# Side-chain swaps in a minibinder against a Pelotomaculum helix-turn-helix domain protein

A phenylalanine near the N terminus of the target, a helix-turn-helix domain protein from Pelotomaculum, offered a binder two things at once: a ring to pack against and a backbone to hydrogen-bond with.

Target sequence: MKLFTIDDVSELISRIQADEAISLKLYTVGEVAKILKLNRITVYNYIKMKKLKATKIGRAYRIIETDLLDFVQEDIQKAANKKAYN

Starting binder, 92 residues: SLKDVELAIRSVNKVKRVLRELAELVRENRGNMELSKEDLKTLFRLILLDGEKALKYKFRKVDDPRVEKIIDEGLEEASKIVAEAIKEIDAQ

In silico complex, binder last:
């Protein structure tokens, strides 16, 4: 018997998407890690340090897009500061 | 612009549709779900928050009172959908 899971919610959201309307997506830690080119442990550490906002649903974290964008903006600032010392 | 108005309507309707269809799925799968009641409530709240922030970001540079009204009214309606879904979960 198939259990209803959070993956079914992700599939529902995907079916409703339209190109020009807003995009709704709850990112997993794995997806965030892939986007940022970091390992999963590093992403979990950012969540623990409260540098990346995430919501725990069941056993897994979900990250909304605007909070990911806010995190990326701070990371870009850190990279820019590092370059100034070359 | 009229294109901004149309896009705002479609965007708000997407948020409401996701929430309504999720509520239907929860009802259809009562008693056969991985997620707890509290996890389901958190999920509804998170989708609403995602929609609110996405709408505010997408239309941040649009200075049109019609767009603002559509978004405000749409988010109020979406909030009611979430509140009703949470009440149904609590009544289980």
């Amino acid at each position: 018997m198939k259990l209803f899971t959070i993956d079914d919610v992700s599939e529902l959201i995907s079916r409703i998407q339209a190109d020009e309307a807003i995009s709704l997506k709850l990112y997993t830690v794995g997806e965030v890690a892939k986007i940022l080119k970091l390992n999963r442990i590093t992403v979990y550490n950012y969540i623990k340090m409260k540098k990346l906002k995430a919501t725990k649903i069941g056993r897994a974290y979900r990250i909304i897009e605007t909070d990911l964008l806010d995190f990326v903006q701070e990371d870009i600032q850190k990279a820019a500061n590092k370059k100034a010392y070359n | 612009s009229l294109k901004d108005v149309e896009l705002a309507i479609r965007s708000v309707n997407k948020v409401k549709r996701v929430l309504r269809e999720l509520a239907e799925l929860v009802r259809e799968n009562r008693g056969n779900m991985e997620l707890s009641k509290e996890d389901l409530k958190t999920l509804f709240r998170l989708i609403l928050l995602d929609g609110e922030k996405a709408l505010k970001y997408k239309f941040r540079k649009v200075d049109d009172p019609r767009v603002e009204k559509i978004i405000d009214e749409g988010l109020e309606e979406a909030s009611k959908i979430v509140a009703e879904a949470i009440k149904e979960i609590d009544a289980q």

The binder met this residue, target Phe4, with its first helix and the following loop. That helix also lay along target Val9, Leu12, Ile16 and Ile22, while the second covered target Leu26, Ile57 and Ile64.

All structures and effects on binding came from computer prediction, not measurement. Each mutant was compared with the parent sequence, the best design up to that point. Residues belong to the binder unless assigned to the target.

## Serine 11 to aspartate, aspartate 39 to arginine

There was reason to expect that these swaps made binding much weaker. Ser11 had hydrogen-bonded to the backbone of target Ile22, and Asp39 to that of target Gly58. The mutant could not be placed reliably, so neither swap could be singled out.

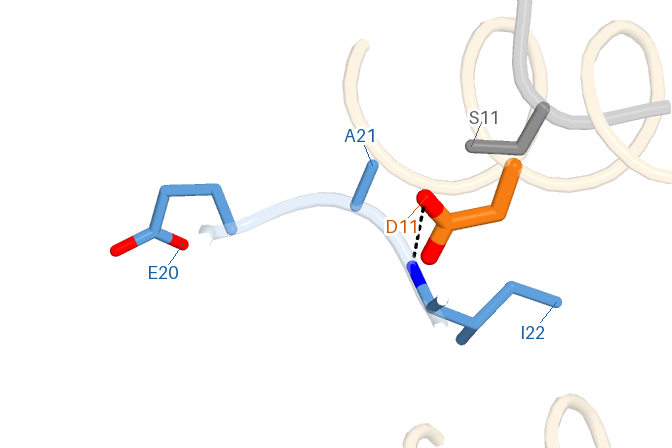
Serine 11 to aspartate, with the old side chain gray, the new one orange, and target Glu20, Ala21 and Ile22 blue. Throughout, dashed lines are the polar contacts of just the one model drawn; a bond that most other predictions lack is treated as absent in the text.

## Glutamate 21 to leucine, lysine 53 to leucine

If both leucines were introduced, the prediction ran, binding would weaken. Position 21 kept target Leu12 but lost target Ile16, while position 53 gave up a salt bridge to target Asp67. Either loss may have mattered.

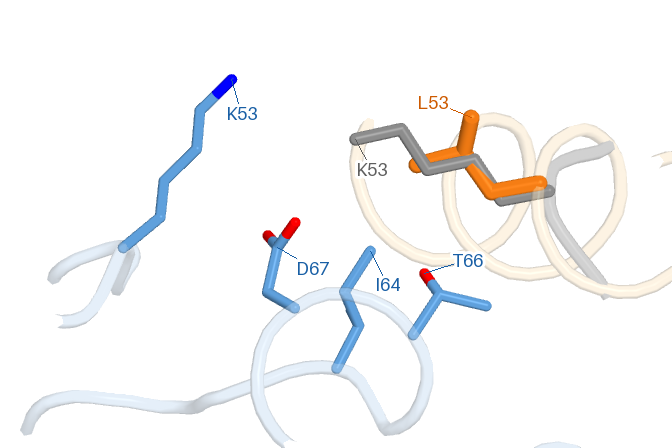
Lysine 53 to leucine, beside target Lys53, Thr66 and Asp67.

## Serine 11 to leucine

This swap was expected to raise affinity. Leu11 gave up serine's hydrogen bond but rested against target Glu20 as well as target Ile22, and Lys14 gained a salt bridge to that glutamate. Nonpolar bulk apparently suited this target loop. The mutant became the parent sequence.

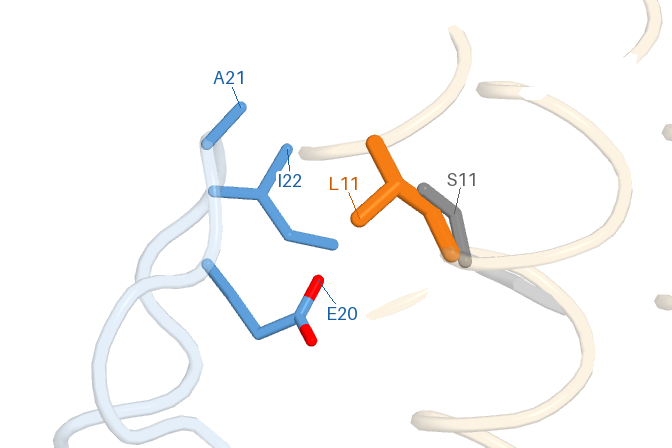
Serine 11 to leucine, beside target Glu20, Ala21 and Ile22.

## Leucine 40 to aspartate

For this mutant, predicted affinity declined sharply. Neither residue touched the target consistently, so direct contacts offered no explanation. Aspartate, charged and a poor helix former, may have disturbed the binder's second helix.

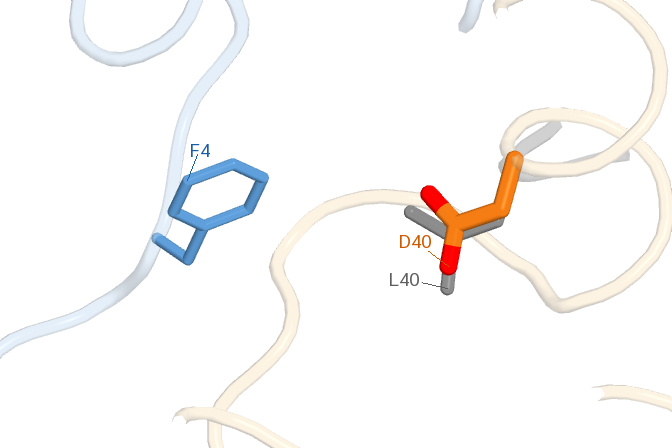
Leucine 40 to aspartate, shown with target Phe4.

## Lysine 14 to glutamate, valine 15 to leucine

With these swaps in place, modelled binding fell steeply. Glu14 lost lysine's salt bridge to target Glu20 and lay against target Ile16, Gln17 and Ala21. Position 15 still touched target Leu24. Charge repulsion was a plausible cause, although the swaps were not separated.

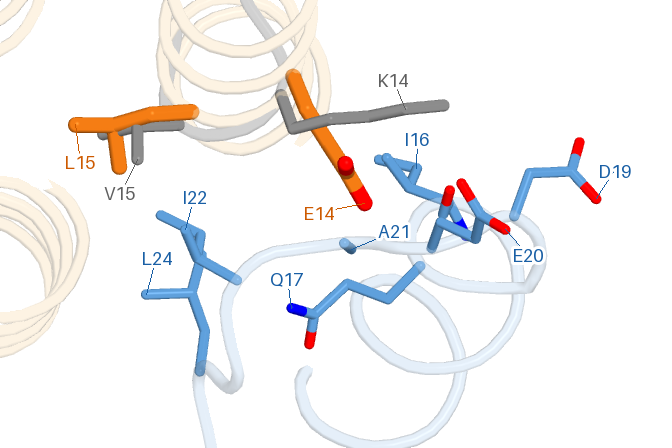
Lysine 14 to glutamate and valine 15 to leucine, near target Ile16, Glu20 and Leu24.

## Glutamate 34 to tryptophan, alanine 54 to leucine

Assessed against the target, this mutant showed a large loss in predicted affinity. Trp34 kept target Thr5 but lost target Leu3 and the backbone hydrogen bond to target Phe4. Leu54 added target Thr66 to its contact with target Ile22. Poorer loop pairing may have outweighed that addition.

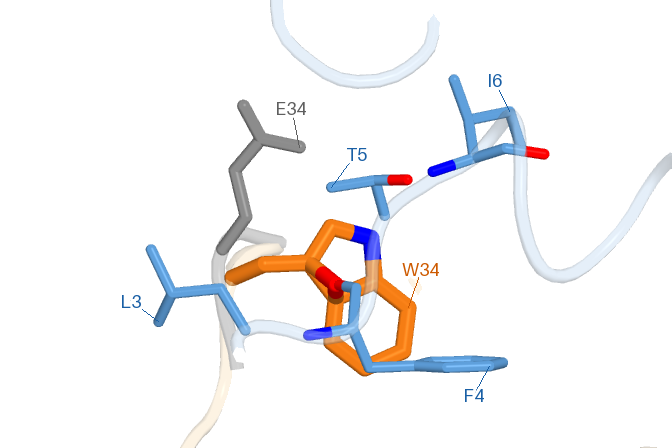
Glutamate 34 to tryptophan, beside target Leu3, Phe4 and Thr5.

## Lysine 53 to glutamate

There was reason to expect weaker binding from this swap. The binder's lysine had sat near the like-charged target Lys53 while pairing with target Asp67. Glutamate removed both interactions and still touched target Thr66, suggesting that the salt bridge was worth more than the repulsion cost.

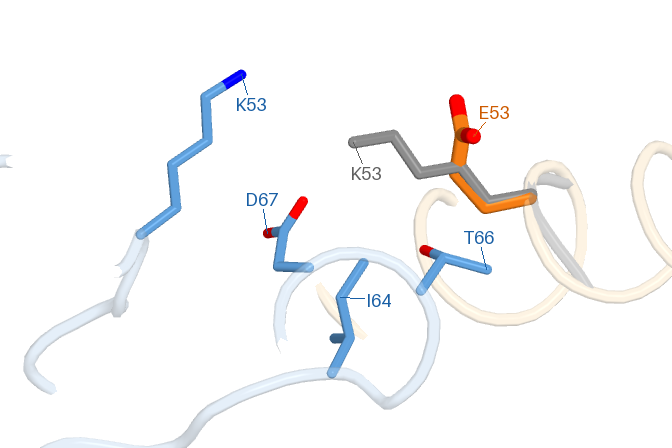
Lysine 53 to glutamate, beside target Lys53, Thr66 and Asp67.

## Asparagine 32 to phenylalanine

If phenylalanine was introduced here, binding was predicted to weaken. Backbone pairing with target Phe4 survived, and Phe32 reached target Met1. However, asparagine's hydrogen bond to the backbone of target Lys2, which a phenyl ring cannot make, disappeared along with its contact with target Leu3.

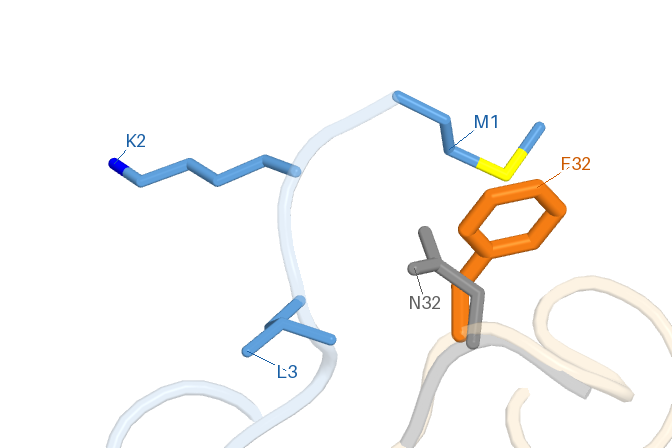
Asparagine 32 to phenylalanine, beside target Met1, Lys2 and Leu3.

## Leucine 35 to glutamine, leucine 46 to phenylalanine

These swaps were expected to lower affinity greatly. Leu35 had touched target Ile57, and Leu46 had nestled among target Leu26, Thr55 and Ile64. No dependable complex emerged. Added polarity at one position or crowding at the other could have spoiled this largely nonpolar patch.

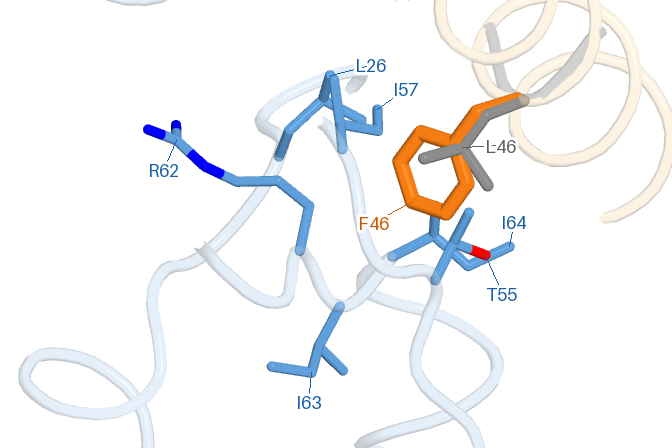
Leucine 46 to phenylalanine, overlaid on the parent's pose near target Leu26, Thr55 and Ile64.

## Arginine 17 to methionine, asparagine 32 to aspartate

For this pair, computed affinity declined steeply. Met17 preserved arginine's contact with target Ile16. Asp32, like Phe32, exchanged target Lys2 and Leu3 for target Met1. Neither side chain can donate a hydrogen bond, a possible common cause, although methionine may have contributed.

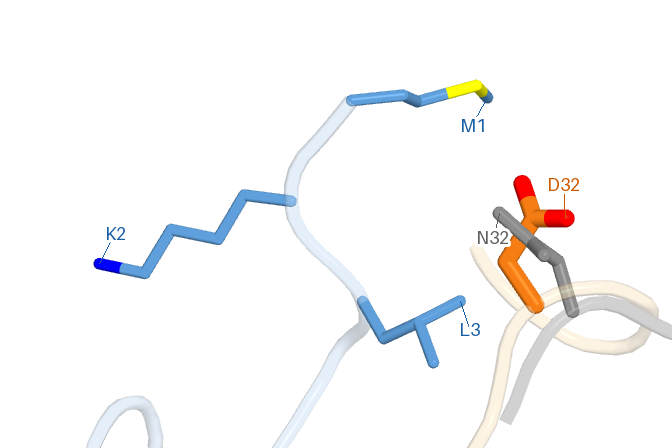
Asparagine 32 to aspartate, beside target Met1, Lys2 and Leu3.

## Valine 18 to phenylalanine

With phenylalanine in place, predicted binding fell sharply. Val18 had rested on target Ile16, whereas the mutant found no convincing position on the target. The ring was probably too large for the space between the helices.

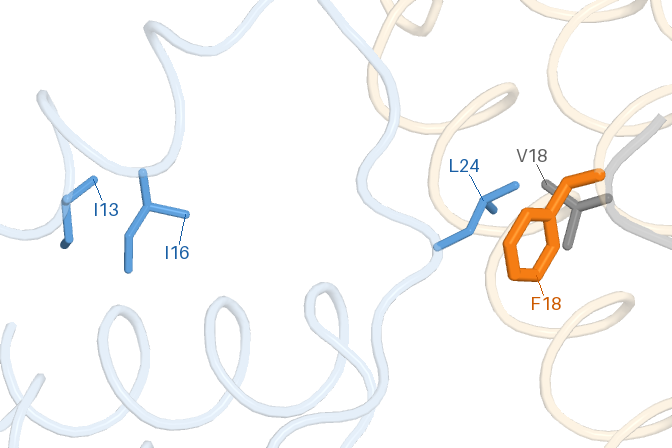
Valine 18 to phenylalanine, near target Ile13, Ile16 and Leu24.

## Valine 18 to threonine, aspartate 50 to leucine

Modelled against the target, this mutant showed a large loss in affinity. Thr18 kept target Ile16 and added target Leu12, but brought a hydroxyl to a nonpolar surface. Leu50 kept target Leu24 and lost target Ile64. Either change could have been responsible.

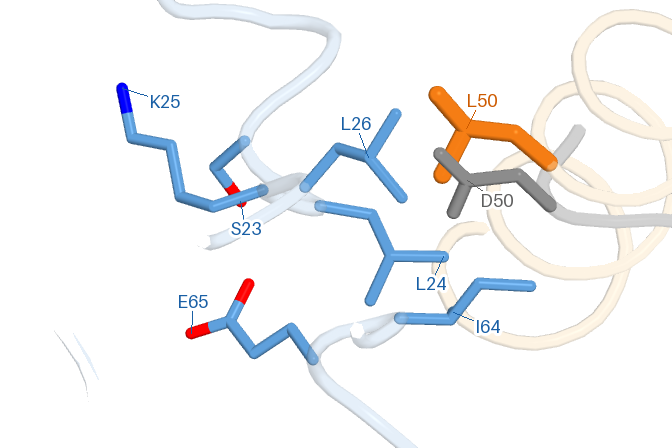
Aspartate 50 to leucine, near target Leu24, Lys25 and Ile64.

## Leucine 46 to isoleucine

There was reason to expect that this swap weakened binding. Both isomers touched target Leu26, Thr55 and Ile64, so those contacts did not explain the result. Isoleucine branches closer to the backbone and perhaps fitted less well.

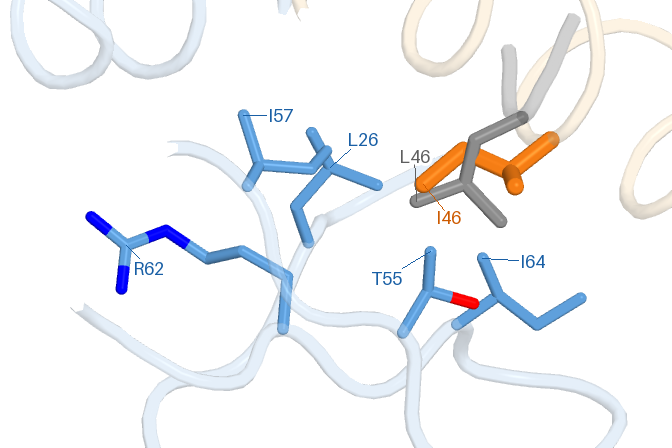
Leucine 46 to isoleucine, among target Leu26, Thr55 and Ile64.

## Lysine 14 to arginine, lysine 53 to tyrosine

If both swaps were made, binding was predicted to weaken greatly. The lysines had formed salt bridges to target Glu20 and Asp67, respectively. Arginine retains the charge and tyrosine does not, but the mutant's placement was too uncertain to show what happened to either bridge.

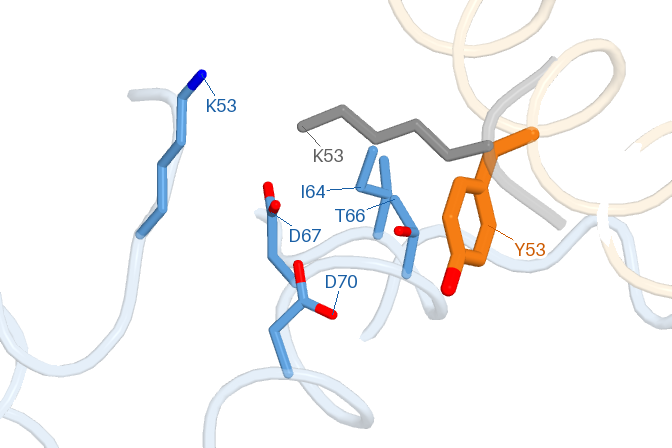
Lysine 53 to tyrosine, near target Lys53, Thr66 and Asp67.

## Glutamate 21 to isoleucine

This swap was expected to lower affinity substantially. Ile21 still touched target Leu12 and Ile16, leaving the cause unclear locally. Farther away, Lys14 lost its salt bridge and Asn32 released target Lys2 and Leu3, suggesting that the binder had shifted.

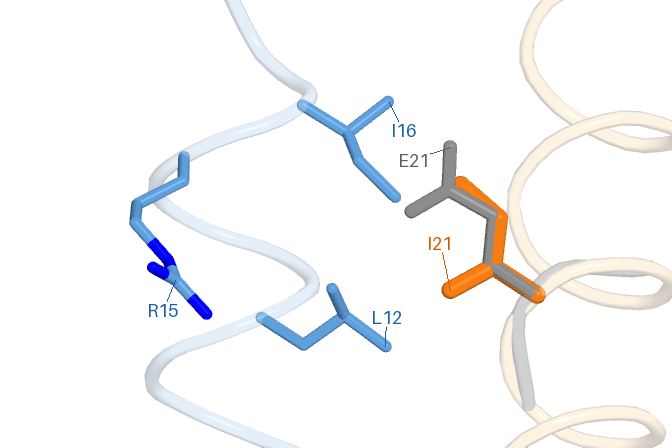
Glutamate 21 to isoleucine, beside target Leu12, Arg15 and Ile16.

## Lysine 14 to leucine, aspartate 50 to asparagine

For this mutant, predicted affinity improved. Leu14 traded the salt bridge for broad packing against target Ile16, Gln17, Glu20, Ile22 and Leu24. Asn50 kept aspartate's contacts with target Leu24 and Ile64 and added a hydrogen bond to that leucine's backbone. Greater nonpolar burial and the new amide may both have helped, but neither was tested alone. Both swaps were carried forward.

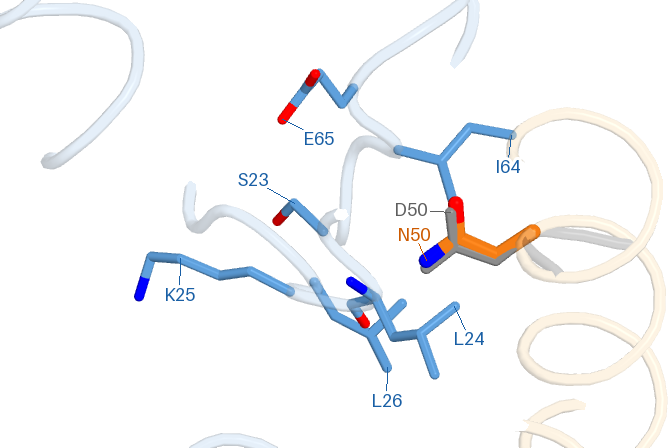
Aspartate 50 to asparagine, near target Leu24, Lys25 and Ile64.

## What the target asked of a binder

The best design combined serine 11 to leucine, lysine 14 to leucine and aspartate 50 to asparagine. Its interface was modelled with confidence, and its predicted binding was far better than at the start.

Final sequence: SLKDVELAIRLVNLVKRVLRELAELVRENRGNMELSKEDLKTLFRLILLNGEKALKYKFRKVDDPRVEKIIDEGLEEASKIVAEAIKEIDAQ

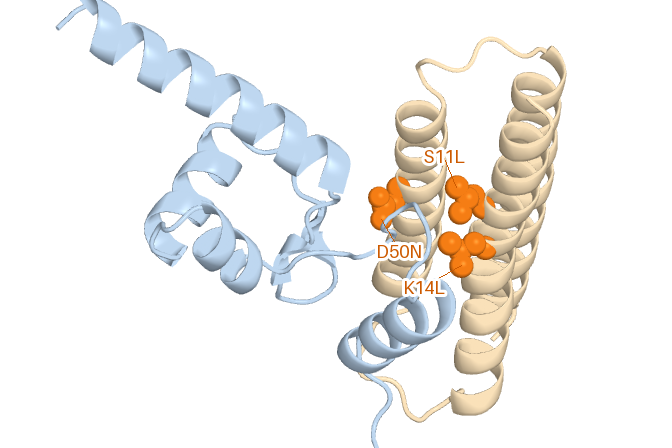
The final complex, with the target pale blue, the binder pale orange and the changed side chains as orange spheres.

Along the first helix, the predictions favored leucines at 11 and 14 against the target loop around Ile22, and a compact valine at 18 against target Ile16. Glutamate was preferred at 21, where it paired with target Arg15 in the final complex. In the binder's loop, they favored keeping Asn32 and Glu34, both paired with the backbone of target Phe4. The second helix did best with leucine at 46 among target Leu26, Thr55 and Ile64, asparagine at 50 (tested only alongside Leu14), and lysine at 53 facing target Asp67.

The predictions argued against phenylalanine at 18 or 32, isoleucine at 21 or 46, and negative charge at 40 or 53. Added nonpolar surface was favored beside the target's Ile22 loop, but it was no general substitute for the polar side chains elsewhere in the interface.